How could a binder grip a surface where greasy side chains lay among charges of both signs? That was the problem posed by a largely helical site on the ribonuclease VapC from Truepera, since covering a charge without offering it a partner is costly.

The target sequence was: MIGLDTGVFIRLLKEDKGALELWDEVTAGPQEEALVSCITLYELQRSGLRGLTEGEKTDRFLDALPQVCSILWLRDAESMRRATRLAHGNGLAMADALILFSLIEAGAEVIYTTDSDFEAYKAGPRIVRL

The starting nanobody was: QVQLVESGGGSAQPGGSLRLSCAVSGSTRSIIAEGWFRQAPGKQRELVARILIKGGRTNYADSVKGRFTISRDNGWNTVYLQSNSLKPEDSAVYYCNVIVFNVRSADKYDYWGQGTQVTVSS

All structures and outcomes here came from computational prediction, with nothing measured at the bench. Substitutions were always in the nanobody, numbered sequentially rather than by an antibody scheme. Each mutant was compared with the working design, the best so far.

The first mutant, p.Arg29Tyr/p.Phe101Val/p.Val103Arg, was expected to be a far weaker binder. Originally, the nanobody's Arg29 in CDR1 lay against target Thr27 and Ala28, while its Phe101 and Val103 in CDR3 covered a hydrophobic patch including target Trp23, Phe61 and Val68. The mutant could not be placed reliably. Removing a ring and adding charge there probably hurt, though no substitution was isolated.

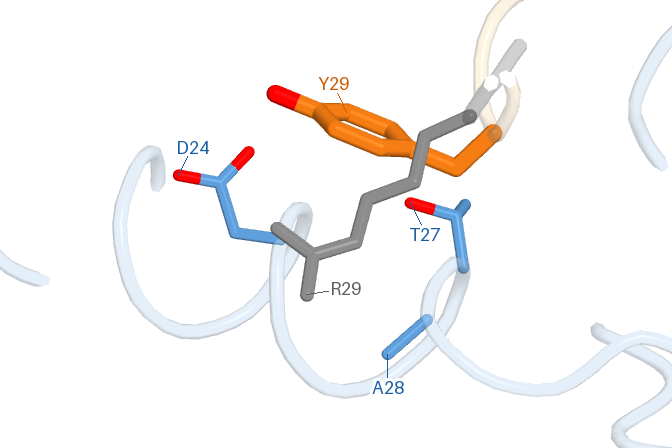
Here p.Arg29Tyr is laid onto the earlier pose, with the old side chain gray, the new one orange, and target Asp24, Thr27 and Ala28 blue. Each close-up shows one of several predicted models, with close polar atoms joined by dashes; only those that persist from model to model count as bonds in the text.

With p.Ile32Val/p.Phe101Met/p.Arg104Gln, predicted binding was greatly reduced. The binder's Met101 still reached the hydrophobic patch, but its neutral Gln104 rested on target Leu20, losing arginine's salt bridge to target Glu15. The pose shifted, and binder residue 32 left target Gln67 for Thr27 and Val68.

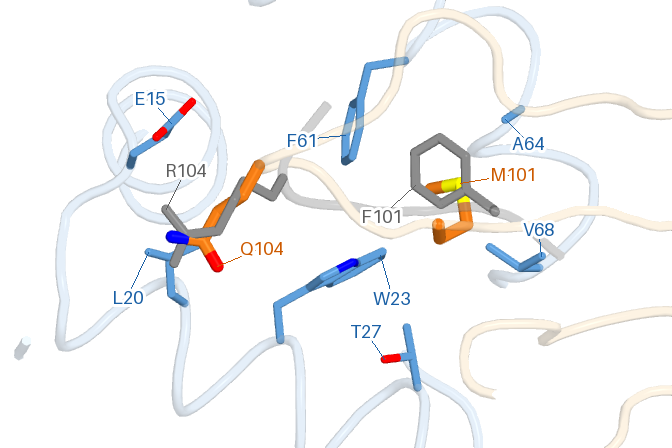
Substitutions p.Phe101Met/p.Arg104Gln appear with target Glu15, Leu20, Trp23 and Phe61.

Next, p.Ser105Glu/p.Ala106Glu was predicted to destabilize the complex severely. Both original CDR3 residues made backbone hydrogen bonds with target Arg60, and the alanine nestled against target Lys57 and Phe61. No dependable pose emerged. Despite the positive neighbors, glutamates may have been too bulky for this stretch.

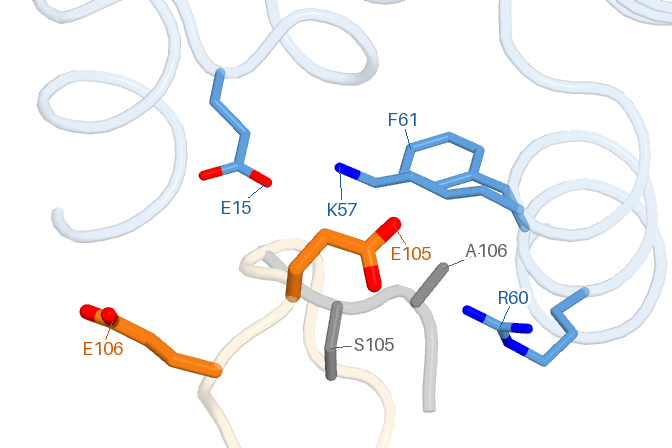
Target Lys57, Arg60 and Phe61 are drawn with p.Ser105Glu/p.Ala106Glu.

The mutant p.Lys54Arg/p.Arg104Tyr was expected to be a weaker binder. In CDR2, Lys54 had touched target Gln67 and Cys69 and hydrogen-bonded to Ser70; arginine bonded instead to the backbone of target Glu32. The binder's Tyr104 kept a backbone hydrogen bond with target Lys57 but, being uncharged, could not preserve the salt bridge.

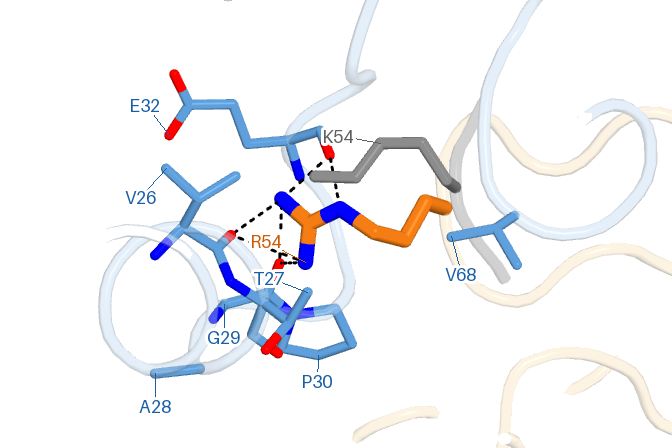
For p.Lys54Arg, the old binder is laid onto the new pose near target Pro30, Glu32 and Val68.

Predicted binding was sharply reduced by p.Ile32Val/p.Leu52Ile/p.Lys108Tyr. The binder's residue 32 still touched target Gln67, and its residue 52 had no lasting contact before or after. In CDR3, Tyr108 traded lysine's contact with target Ala64 for a hydrogen bond to Gln67. These modest differences hardly explained the loss.

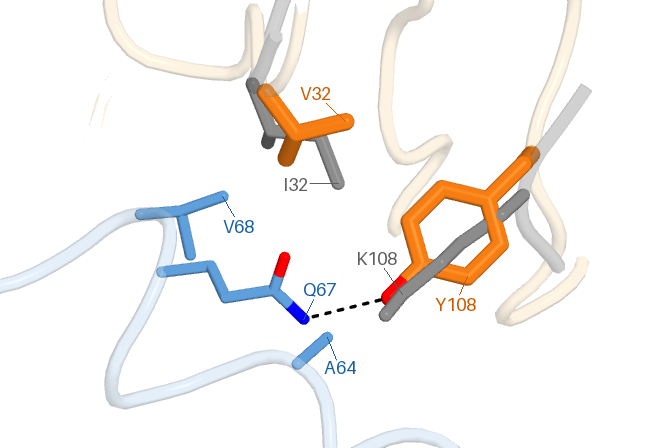
Substitutions p.Ile32Val/p.Lys108Tyr are shown beside target Ala64, Gln67 and Val68.

The pair p.Ile32Val/p.Lys108Tyr was predicted to destabilize the complex greatly. The original residues leaned on target Gln67 and Ala64, and their replacements could not be located with confidence. Keeping the binder's Leu52 thus offered no rescue.

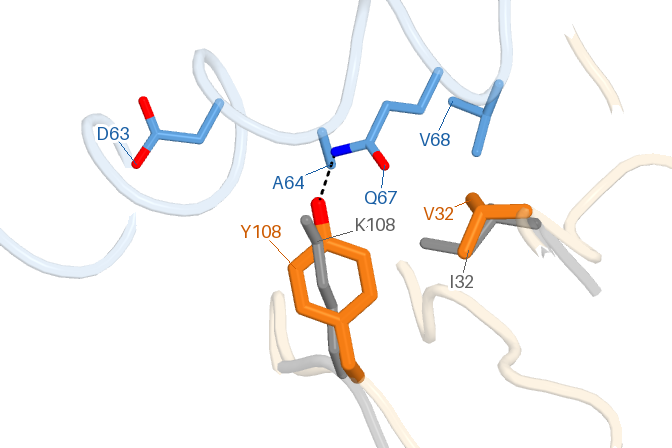
Target Asp63, Ala64, Gln67 and Val68 accompany p.Ile32Val/p.Lys108Tyr.

With p.Arg29His/p.Ile53Ala, predicted binding was improved, and this became the working design. The binder's His29 settled against target Asp24 instead of Thr27 and Ala28. Its Ala53 grazed target Gln67, where isoleucine had made no lasting contact, and its framework Trp76 reached target Pro30. Smaller side chains may have allowed a closer fit.

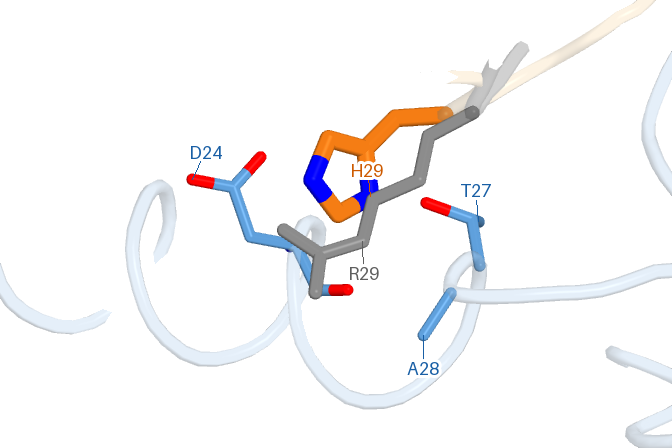
The substitution p.Arg29His appears with target Asp24, Thr27 and Ala28.

On that background, p.Ser30Gly/p.Lys108Tyr was expected to be a much weaker binder. The working design's Ser30 hydrogen-bonded to target Trp23, and its Lys108 to target Gln67. The mutant gave no trustworthy pose. Glycine removed a hydroxyl and may have loosened CDR1, but its effect could not be separated from tyrosine's.

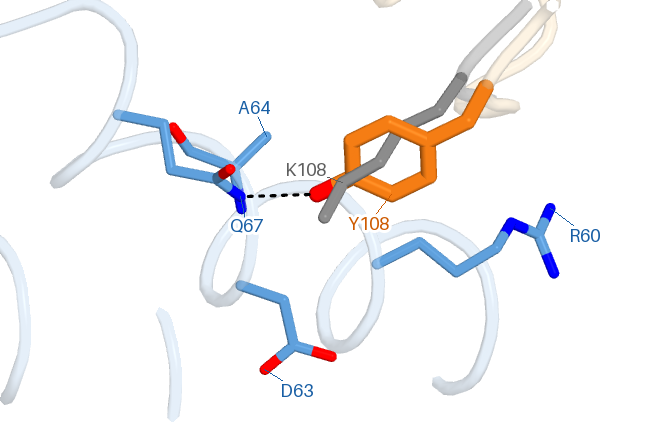
Target Arg60, Asp63, Ala64 and Gln67 are drawn around p.Lys108Tyr.

The mutant p.Thr28Ile/p.Ile32Val/p.Leu52Ala was predicted to stabilize the complex and was carried forward. The binder's Ile28 only brushed target residues 27 to 29, its Val32 stayed against target Gln67, and its Ala52 made no persistent contact. Its Lys54 even lost the hydrogen bond to target Ser70, so the contacts left this gain unexplained.

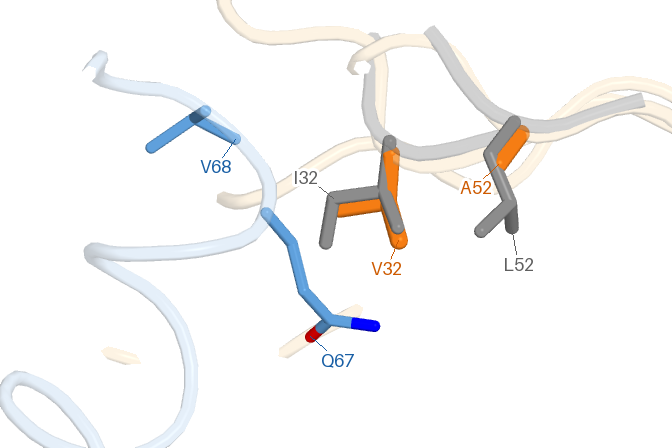
Substitutions p.Ile32Val/p.Leu52Ala are shown with target Gln67 and Val68.

For p.Arg57Gly/p.Lys108Tyr, predicted binding was greatly reduced. Binder position 57, in CDR2, had no steady partner either way. The tyrosine hydrogen-bonded to target Gln67 but left Ala64, while the binder's Phe101, Val103 and Arg104 lost packing against target Val68, Leu12 and Glu15, respectively. This suggested a less snug CDR3.

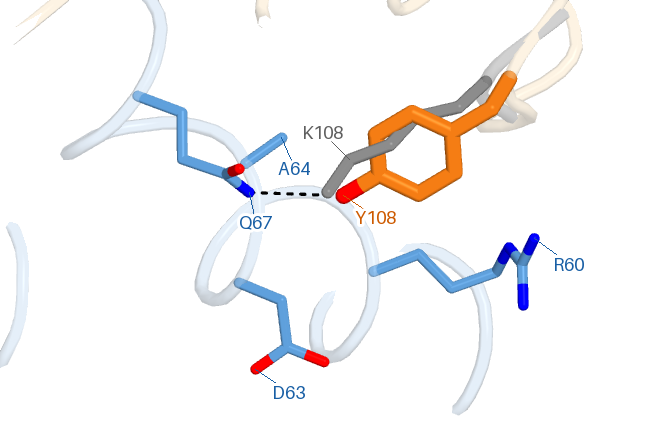
The substitution p.Lys108Tyr appears beside target Arg60, Asp63, Ala64 and Gln67.

Then p.Ile99Arg/p.Lys108Tyr was expected to be a stronger binder, and it became the working design. This time tyrosine kept lysine's contacts with target Ala64 and Gln67 and added a hydrogen bond to target Asp63. The binder's Ser30 gained hydrogen bonds with target Thr27, although its Phe101 lost target Val68 and its Arg104 lost target Glu15. Binder residue 99 made no lasting contact before or after, so arginine perhaps helped indirectly, by repositioning CDR3.

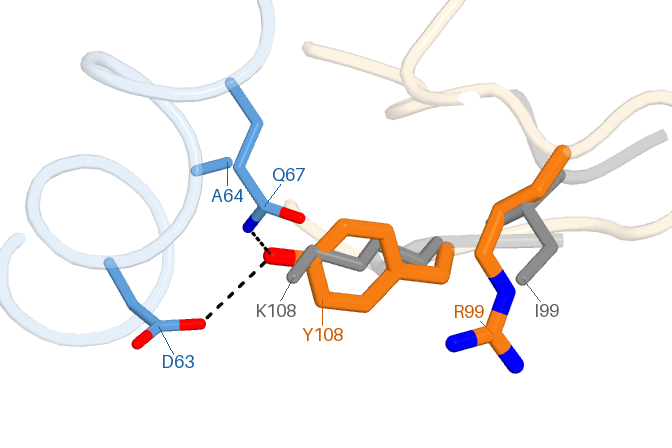
Target Asp63, Ala64 and Gln67 are shown with p.Ile99Arg/p.Lys108Tyr.

The pair p.Ser30Tyr/p.Phe101Asn was predicted to destabilize the complex severely. The binder's Ser30 had been tucked among target Trp23, Thr27 and Val68, and its Phe101 against target Arg60, Phe61 and Ala64. No reliable arrangement was found. Plausibly, tyrosine crowded the small site while asparagine covered the greasy one poorly.

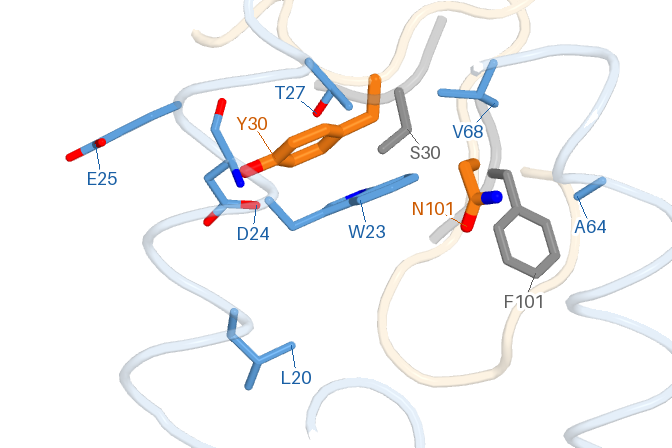
Here p.Ser30Tyr/p.Phe101Asn is laid onto the earlier pose near target Trp23, Thr27, Ala64 and Val68.

At the same positions, p.Ser30Val/p.Phe101Arg left predicted binding far reduced, again without a convincing pose. Valine lacked serine's hydrogen-bonding hydroxyl, and arginine brought charge to a hydrophobic surface. Either could have been responsible.

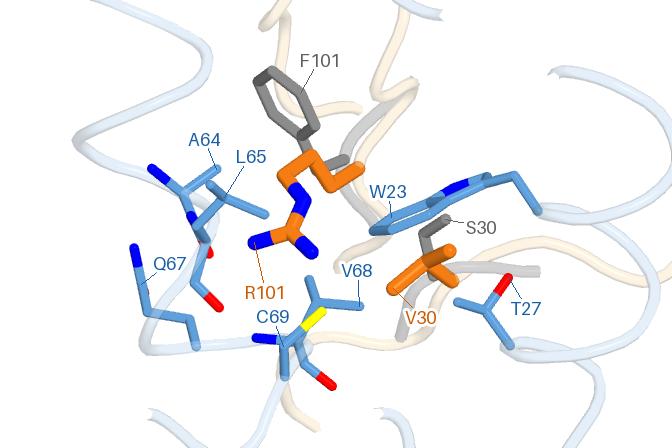
Overlaid on the earlier pose, p.Ser30Val/p.Phe101Arg appears with target Trp23, Thr27, Ala64 and Val68.

The mutant p.Lys54Tyr/p.Tyr108Leu was expected to be a weaker binder. By now the binder's Lys54 lay along target residues 67 to 70, hydrogen-bonding again to Ser70 and forming a salt bridge with target Glu33. Tyrosine gave up the charge pair but found hydrogen bonds to target Gln31 and the Val68 backbone, perhaps partial compensation. The binder's Leu108 touched target Ala64 but had no polar group for Asp63 or Gln67.

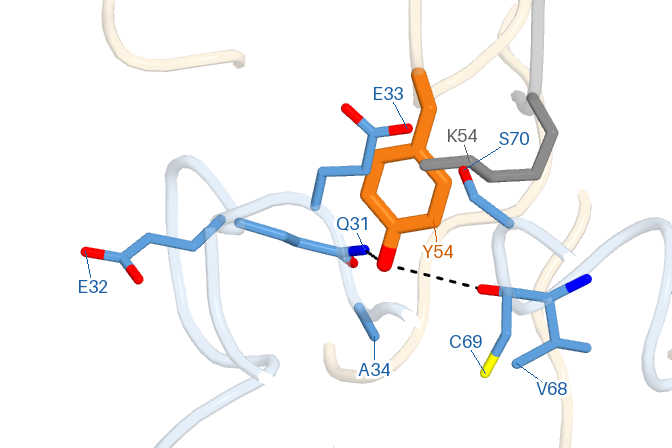
Target Gln31, Glu33, Val68 and Ser70 are drawn around p.Lys54Tyr.

With p.Lys54Met/p.Tyr108Trp, the complex was predicted to be greatly destabilized. Methionine followed lysine along target residues 67 to 70, and tryptophan rested on target Ala64, but the salt bridge and hydrogen bonds at these positions vanished. The binder's Ser30 also lost packing against target Trp23 and Val68. Nonpolar contact alone apparently fell short.

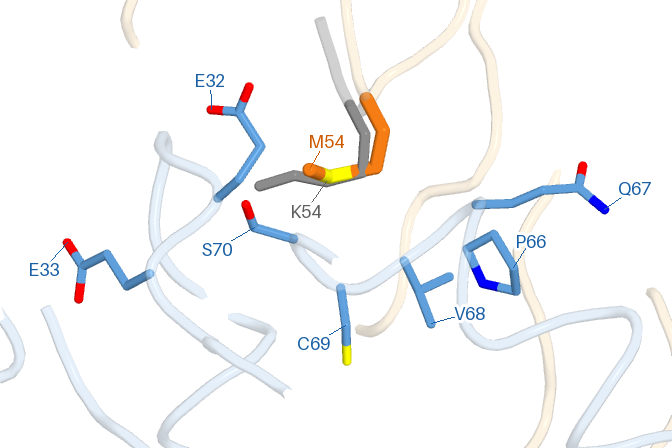
The substitution p.Lys54Met appears with target Glu33, Gln67, Cys69 and Ser70.

The best design overall therefore carried p.Thr28Ile/p.Arg29His/p.Ile32Val/p.Leu52Ala/p.Ile53Ala/p.Ile99Arg/p.Lys108Tyr. Its interface was confidently modelled, and it was expected to be a far stronger binder than the start.

Its sequence was: QVQLVESGGGSAQPGGSLRLSCAVSGSIHSIVAEGWFRQAPGKQRELVARIAAKGGRTNYADSVKGRFTISRDNGWNTVYLQSNSLKPEDSAVYYCNVRVFNVRSADYYDYWGQGTQVTVSS

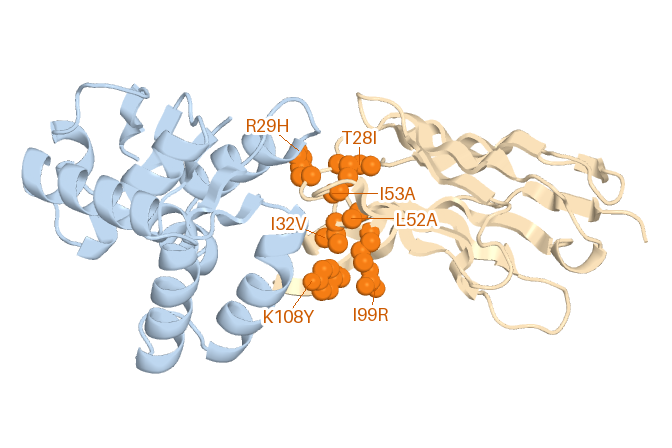
The whole final complex shows the target in pale blue, the binder in pale orange, and side chains differing from the start as orange spheres.

What, then, did this target want? The predictions favored a hydrophobic center, with the binder's Phe101 and Val103 over target Phe61 and Trp23, surrounded by well-matched polar groups. These were the binder's small Ser30 hydrogen-bonding to target Trp23 and Thr27, its Lys54 pairing with target Glu33 and Ser70, and its Arg104 meeting a target carboxylate, ultimately Asp24. Compact Ala106 suited the CDR3 stretch beside target Lys57 and Arg60. Tyrosine at binder position 108 was favored only alongside Arg99, when it reached target Asp63 as well as Ala64 and Gln67.

Because substitutions came in groups, these preferences remained inferences. The predictions argued against putting charge in the hydrophobic center, glutamates at binder positions 105 and 106, or replacements at binder positions 30, 54 and 104 that surrendered their polar partners.